Shaping a minibinder against an ExoP galactose-binding-like domain

A tryptophan in a surface loop, with an aspartate and a second tryptophan just after it, was the landmark of this binding site. The target was the ExoP galactose-binding-like domain-containing protein from Agaribacter, and the binder was a helical protein of 72 residues. All structures and binding outcomes here were computed predictions, and none came from an assay.

Target sequence: MNRLSKIVLSTSILVFGFSLQAQMISVVEEGKSVSPYELSLSFGKKVITDKKQKTTKGSLIATPFSDDGISGVRFKWRPRGVKNEWGGVDTNVQTITVINRQRHENLADDYAQKAINVRTKVLRKPDDFVKLTMECNWDWQCRDSVQLKGALSRLPKGEWSNVTIPLACFDQNKIDFSKVTTPFMLQTSGKMELEISSISIVTLDEAVTKC

Starting binder: QPRRPLTAADEAEVRRLTEQLDDLQGHGEPEETLASRRVRYGMNDEQFEAFKQRIEAKAEAIRERLEELLDK

This is the structural model for those sequences.
């Protein structure tokens, strides 16, 4: 064989049947929520469909796009350092949520073989924490979070990537996987800019019992 | 008992109730929302604990209604 690069290229591509995973549930597809899920800013006050949305103070802007055969939403966090309208301390935490407005999603069976997958392109790496939260039973006390700053910071800027978060990363003592109502809530108080085309629950080839 | 599919009216009511829960719980982080309300109304420790308990009681009542509608 004259060049190892030919062999490595072929092998590398084949190794990545990893996008793989049978998609169990589509939550967001082409930048739009899939019924019964609702994608919004400000906890349902700014539903994202096909038009630009922003938080009241403009600290988070969501811009739907369709470019080169890929559709999604571009989210730009830009903290504004303003007090909230109730006179309290404004932490600049701004949140996107995907909530089921119709029923619980039961993800408990074989949860160790399930993961959240986000197809995303990082345009601006986060400069502060990035918290991904899963919630159950429409209950603010039934939730757990994982930190995504590191994972997002390691992605190549301007390229589509898959971020896969096994459900085993969330604490079963804090969240009831049989009653999931918010599979995806993403928040930061810093600067970050992401494009998201899809969010789904996928099946992993191997069970994951530790994060 | 087997659960019936939701009617359009039941779907609308479930949506309305989940929106009420958002209003009770979901303006920013729950702790931040409660802290903002504590400052606005000048609550001491006892008043704040009572306020949190009232929010939880209202939310639980709504979740009980949701459970009834969803037959769970």
């Amino acid at each position: 064989m004259n060049r190892l690069s030919k062999i490595v290229l072929s092998t590398s591509i084949l190794v990545f049947g990893f996008s793989l995973q049978a998609q169990m549930i589509s939550v967001v597809e082409e930048g739009k929520s899939v019924s019964p899920y609702e994608l919004s800013l400000s906890f349902g006050k700014k539903v994202i469909t096909d038009k630009k949305q922003k938080t009241t103070k403009g600290s988070l802007i969501a811009t739907p796009f369709s470019d080169d055969g890929i559709s999604g939403v571009r989210f730009k966090w830009r903290p504004r350092g303003v007090k909230n309208e109730w006179g309290g301390v404004d932490t600049n935490v701004q949140t996107i949520t995907v909530i089921n407005r119709q029923r619980h999603e039961n993800l408990a069976d074989d949860y160790a073989q399930k993961a959240i997958n986000v197809r995303t392109k990082v345009l601006r790496k986060p400069d502060d924490f990035v918290k991904l939260t899963m919630e159950c039973n429409w209950d603010w006390q039934c939730r757990d979070s994982v930190q995504l700053k590191g994972a997002l910071s390691r992605l190549p800027k301007g390229e589509w990537s898959n971020v896969t978060i096994p459900l085993a990363c969330f604490d079963q003592n804090k969240i009831d996987f049989s009653k999931v109502t918010t599979p995806f809530m993403l928040q930061t108080s810093g600067k970050m800019e992401l494009e998201i085309s899809s969010i789904s629950i996928v099946t992993l080839d191997e069970a994951v019992t530790k994060c | 008992q087997p659960r019936r599919p939701l009617t359009a009216a039941d779907e609308a009511e479930v949506r309305r109730l989940t929106e009420q829960l958002d209003d009770l719980q979901g303006h920013g982080e729950p702790e931040e929302t409660l802290a903002s309300r504590r400052v606005r109304y000048g609550m001491n420790d006892e008043q704040f604990e009572a306020f949190k308990q009232r929010i939880e009681a209202k939310a639980e009542a709504i979740r009980e209604r949701l459970e009834e509608l969803l037959d769970k």

At the start, the binder's T18, L21, L66 and L70 lay against that tryptophan, the target's W138. Each mutant was built from, and compared with, the best design so far, called the template. All changes were in the binder.

The first mutant was A35P+S36A, in helix 2, and its predicted affinity improved greatly. S36 had hydrogen-bonded to the target's N84 and rested on W86. A36 kept only the W86 contact, and P35 now grazed that ring. The pose shifted, taking the binder's R40 off W86 and bringing its loop residue E29 into hydrogen bonds with the target's S42 and the backbone of T56. Proline can stabilize the start of a helix, so repositioning may have mattered more than either side chain's own contacts. This mutant became the template.

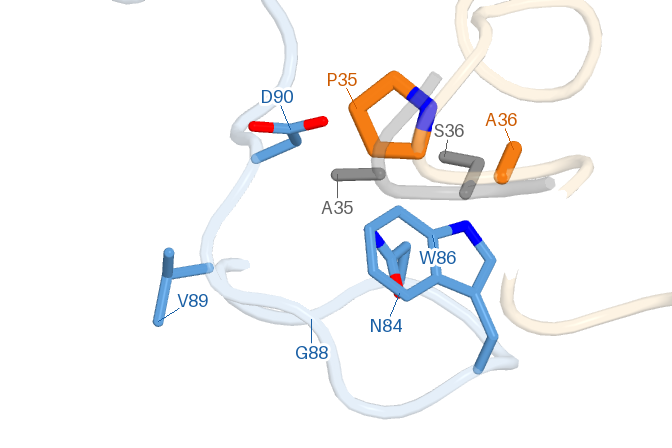
A35P+S36A near the target's N84 and W86, with old side chains in gray, new ones in orange and target residues in blue. Here and below, any dashes link polar atoms that lie close in one sampled model; the text goes by what most predictions agree on, which may be fewer bonds.

Under V14T+R15F, in helix 1, the modelled interface became much weaker, with no reliable pose. V14 had lain against the target's Q102, while R15 had formed a salt bridge with E38. Threonine added polarity to a packing position, and phenylalanine could not pair with a carboxylate.

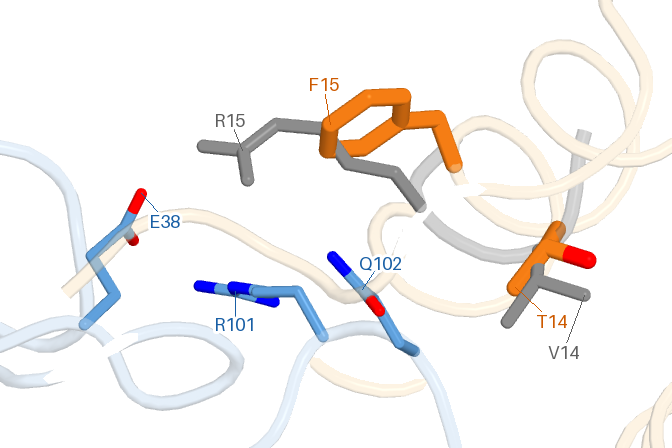
V14T+R15F overlaid on the template's pose, near the target's E38, R101 and Q102.

L21I+E29Q+E56D+L66Q was strongly unfavorable for predicted binding, and the binder could not be placed with confidence. Both leucines had touched the target's W138, E29 had bonded to S42 and T56, and E56, in helix 3, to Q141. Altering the shape and polarity of the tryptophan's neighbors could have been responsible, as could removing the charge of E29.

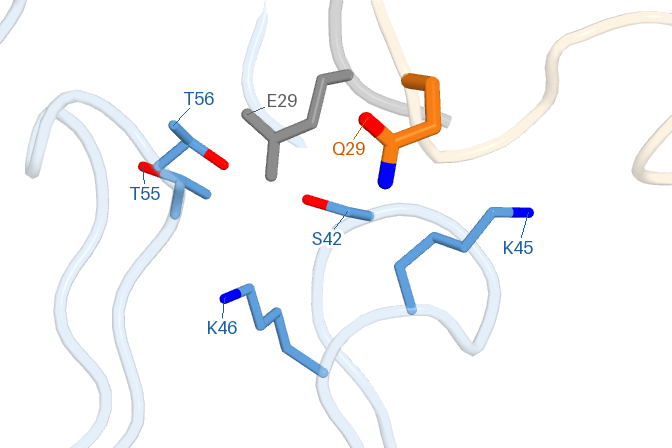
E29Q on the template's pose, beside the target's S42, T55 and T56.

As a result of R15D+E19A+E29G+P35G, computed affinity decreased sharply, leaving the pose uncertain. Aspartate put a negative charge where R15 had paired with the target's E38. Glycine removed the hydrogen-bonding side chain of E29 and the rigidity of P35, whereas E19 had only brushed the target's R101.

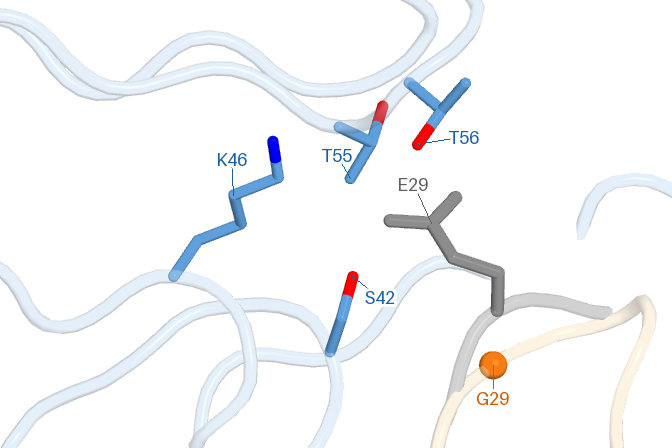
E29G on the template's pose, with the target's S42, T55 and T56.

Next came V39K+R63K, and predicted affinity worsened. In helix 2, V39 had rested on the target's W86, but K39 found no lasting partner. In helix 3, K63 preserved the salt bridge with the target's D139 while losing arginine's packing there and its hydrogen bond to the W138 backbone. The binder's E56 and E67 also lost polar contacts, and new packing elsewhere did not compensate. Charge alone seemed to reproduce only part of what the broad guanidinium group did.

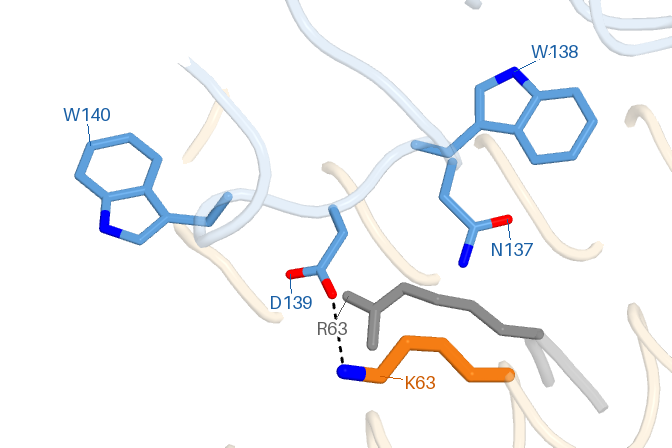
R63K beside the target's N137, W138 and D139.

Under L21R+E29V+P35E+A36L, the interface was predicted to become far weaker, and no dependable pose emerged. Arginine replaced a leucine lying on the target's W138, and valine could not make the side-chain hydrogen bonds of E29. The other changes added charge and bulk near the target's W86.

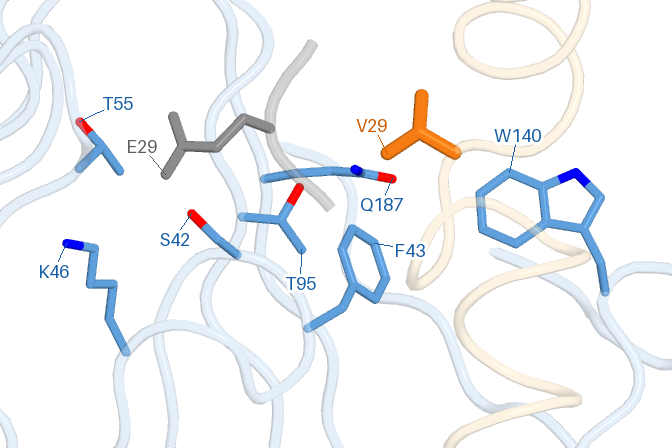
E29V on the template's pose, near the target's S42, F43 and T55.

E11I+V14I+H27R+T33S was favorable for predicted binding. In helix 1, I11 gained a contact with the target's Q102, and I14 kept the one valine had made. In the loop, R27 lay against the target's F43 and W140 as histidine had, but also formed a salt bridge with E135, despite the nearby positive charge of R143. S33 just brushed W86. Arginine suits a patch of aromatic rings beside an acid, although the gain could not be assigned to one change. This mutant became the template.

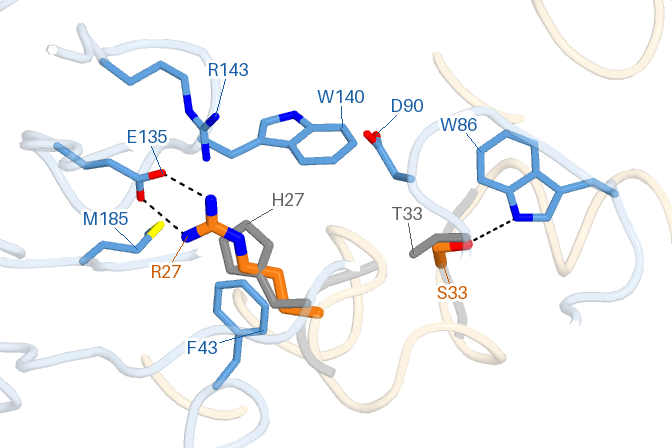
H27R+T33S with the target's F43, W86, E135, W140 and R143.

As a result of E31P+R63N, expected affinity fell steeply, and the pose was unresolved. E31, in the loop, had only skimmed the target's K57, whereas R63 had engaged N137, W138 and D139. Asparagine was neutral and probably too short to replace it, though proline might also have distorted the loop.

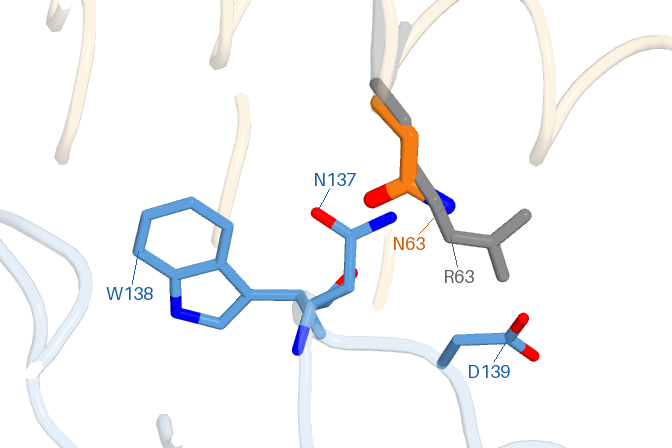
R63N on the template's pose, beside the target's N137, W138 and D139.

With I14V+A36I+L66A+L70A, predicted affinity was roughly maintained. Both helix 3 alanines still touched the target's W138, and A70 lost H104 but made a backbone hydrogen bond to R103. V14 reached W138 as well as Q102, and I36 met D90. The binder's R4 and L6 picked up contacts around the target's R103, perhaps offsetting a lost Q25 hydrogen bond and reduced E29 packing. Large side chains at 66 and 70 thus appeared dispensable in this combination, but the template was kept.

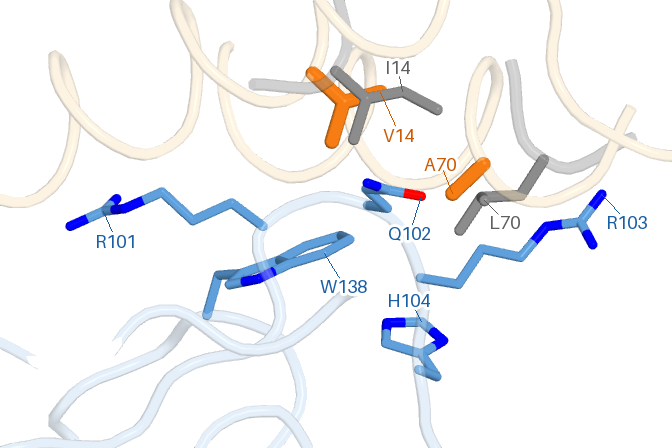
L70A+I14V near the target's Q102, R103, H104 and W138.

Under A59M+R63N, both in helix 3, the computed interface became much weaker. The binder adopted a different pose, in which neither new residue held a contact. Since A59 had made none either, losing the hold of R63 on the target's W138 and D139 was the more direct explanation.

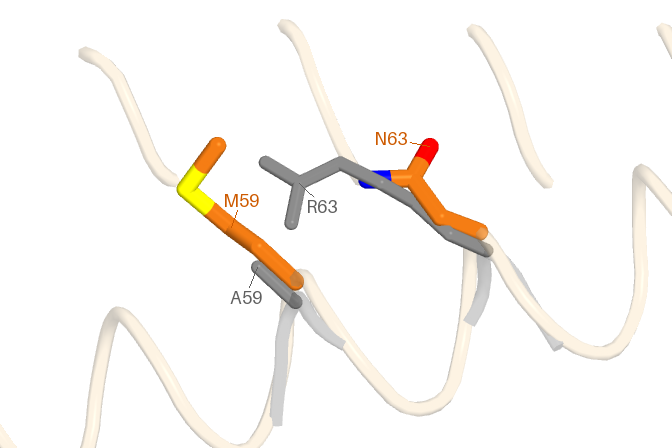
A59M+R63N with the template overlaid on the mutant's pose and no target residue near enough to draw.

R27Q+V39I+E56D+R63P was highly unfavorable in the prediction, which gave no trustworthy pose. It removed the arginines that had paired with the target's E135 and D139, and put a proline into helix 3, where it could disrupt the backbone. The changes near the target's W86 and D139, at 39 and 56, were chemically milder.

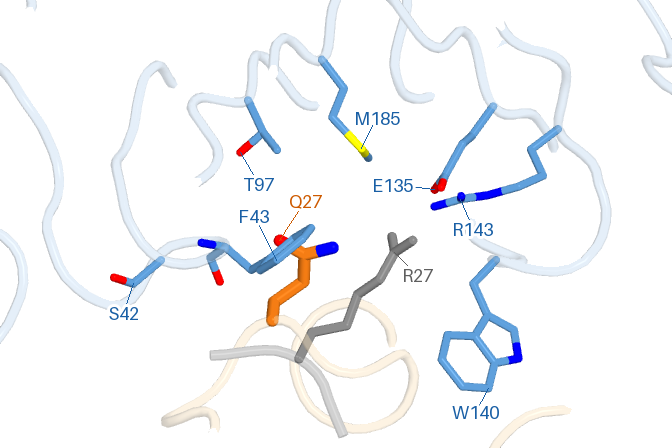
R27Q on the template's pose, among the target's F43, E135, W140 and R143.

As a result of L21V+Q25R+R27D+E29S, modelled affinity dropped a long way. The pose shifted, and none of these positions kept a stable contact. The original residues had spanned the target's W138, W140, F43 and T56, with Q25 hydrogen-bonding to the W140 backbone. Shorter side chains probably lost reach, and D27 reversed the charge that had complemented the target's E135.

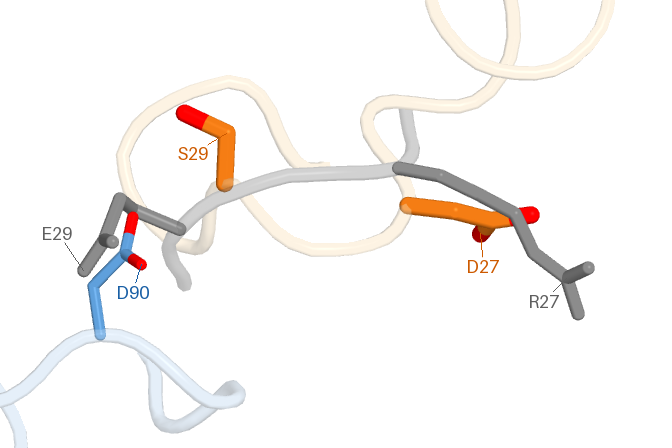
R27D+E29S near the target's D90, with the template overlaid on the mutant's pose.

For R63N+L69I, predicted affinity worsened greatly, and the binder's placement was uncertain. L69, in helix 3, had made no steady contact, so suspicion again fell on losing the R63 bonds to the target's D139 and W138 backbone.

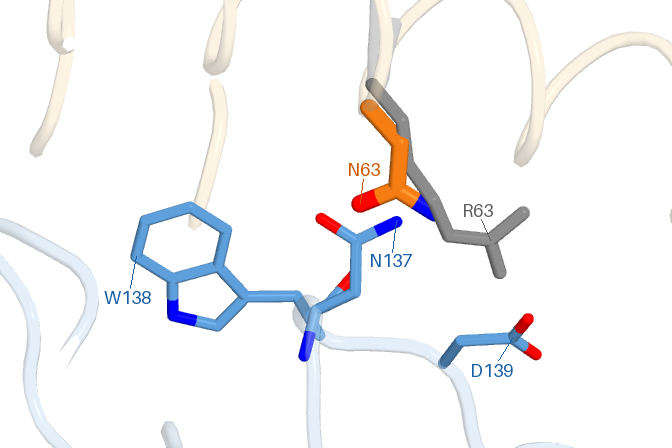
R63N overlaid on the template's pose at the target's N137, W138 and D139.

Under R15D+L21Y+R27I+E29N, the predicted interface became far weaker, with no convincing pose. The charges that had paired with the target's E38 and E135 were reversed and removed, respectively. Tyrosine may also have crowded W138, and asparagine had less reach toward S42 and T56.

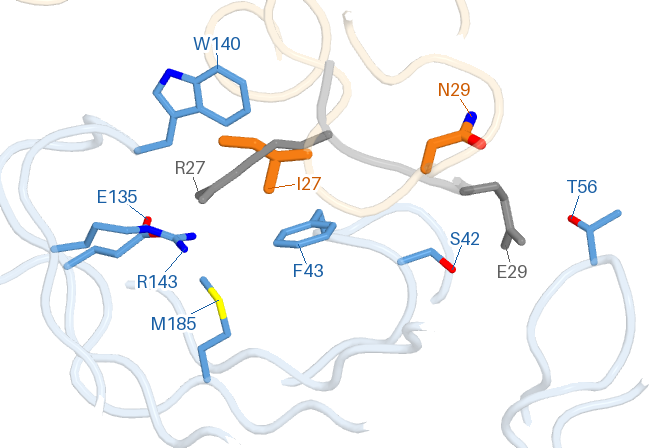
R27I+E29N on the template's pose, near the target's S42, F43, T56, E135 and W140.

D23E+R63N was very unfavorable for computed binding and left the pose in doubt. D23, in helix 1, had formed a salt bridge with the target's K45, and glutamate kept the required charge. R63N was never tested alone, but similar outcomes with different companions suggested that it was the costly change.

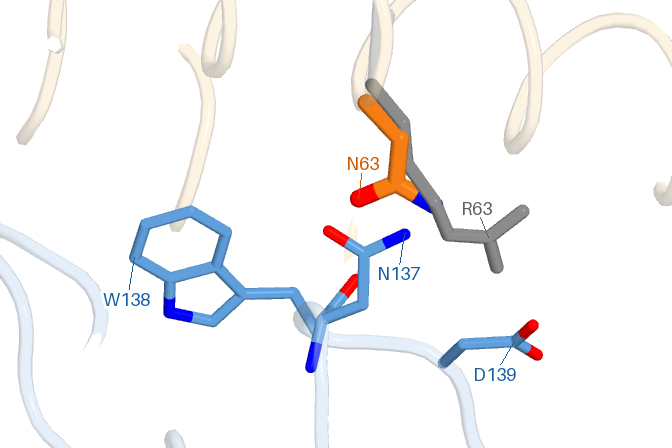
R63N on the template's pose, facing the target's N137, W138 and D139.

As a result of R15K+D22M+Q25R+R27W, predicted affinity decreased severely, and no pose was well supported. Lysine kept the charge at 15, but methionine could not replace the salt bridge from D22 to the target's R101, nor tryptophan the one from R27 to E135. Bulkier residues at 25 and 27 might also have crowded W140.

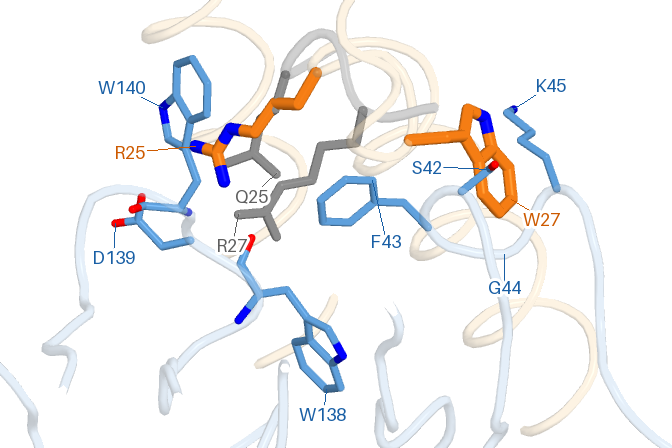
Q25R+R27W on the template's pose, near the target's F43, D139 and W140.

With F48L+K72A, expected affinity worsened greatly, again without a reliable pose. Neither F48, in helix 3, nor the terminal K72 had held a target contact, so contacts did not explain the result. F48 may have supported the binder's own fold.

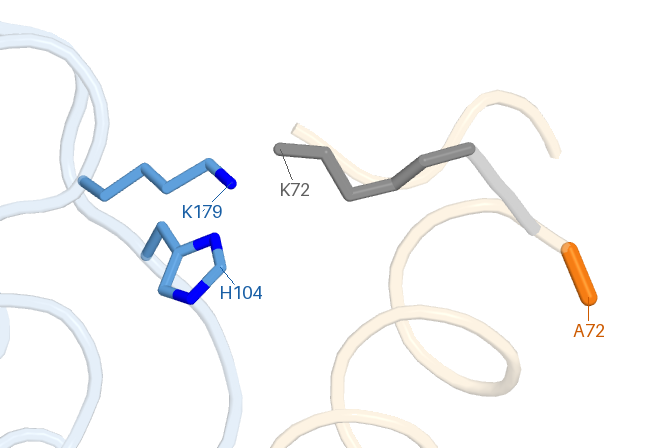
K72A on the template's pose, near the target's H104 and K179.

Under D10E+Q53V, the modelled interface became neither appreciably stronger nor weaker. These positions, in helices 1 and 3, made no persistent target contact before or after, and the template was kept.

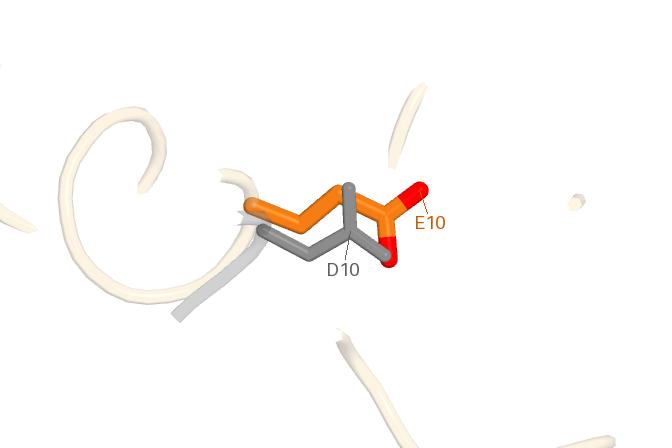
D10E, with no target residue close enough to draw.

The best design overall was therefore the starting binder with A35P+S36A and E11I+V14I+H27R+T33S. It was predicted to bind far better than the start, with a confidently modelled interface.

Final binder: QPRRPLTAADIAEIRRLTEQLDDLQGRGEPEESLPARRVRYGMNDEQFEAFKQRIEAKAEAIRERLEELLDK

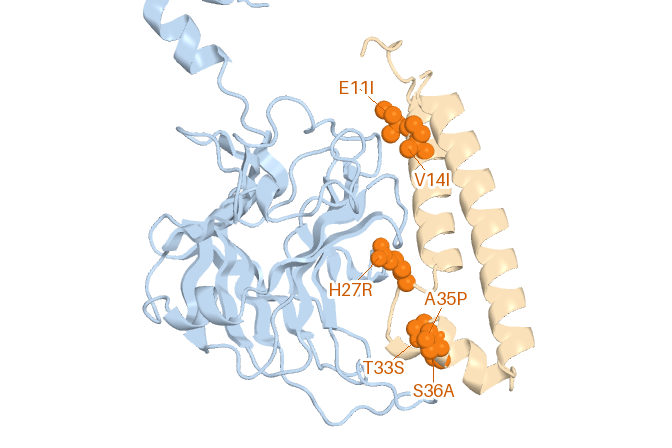
The final complex, with the target in pale blue, the binder in pale orange and the side chains that differ from the start as orange spheres.

Because changes always came in groups, the preferences at single positions remained inferences. The predictions favored arginine at binder position 63, reaching the target's D139 and W138 backbone, and at 27, lying on F43 and W140 beside E135. They favored leucine at 21 against W138, glutamine at 25 against W140, and glutamate at 29 for S42 and T56. Along helix 1, the preferred design matched charges, pairing the binder's R15, D22 and D23 with the target's E38, R101 and K45, while T18 hydrogen-bonded to R101.

Aliphatic side chains suited binder positions 11 and 14 beside the target's Q102, as did P35, A36 and V39 near its W86, while 66 and 70 tolerated alanine in one combination. The predictions argued against shortening or neutralizing R63, reversing the charge at 15 or 27, replacing L21 or E29, and assuming that a residue without target contacts was free to change.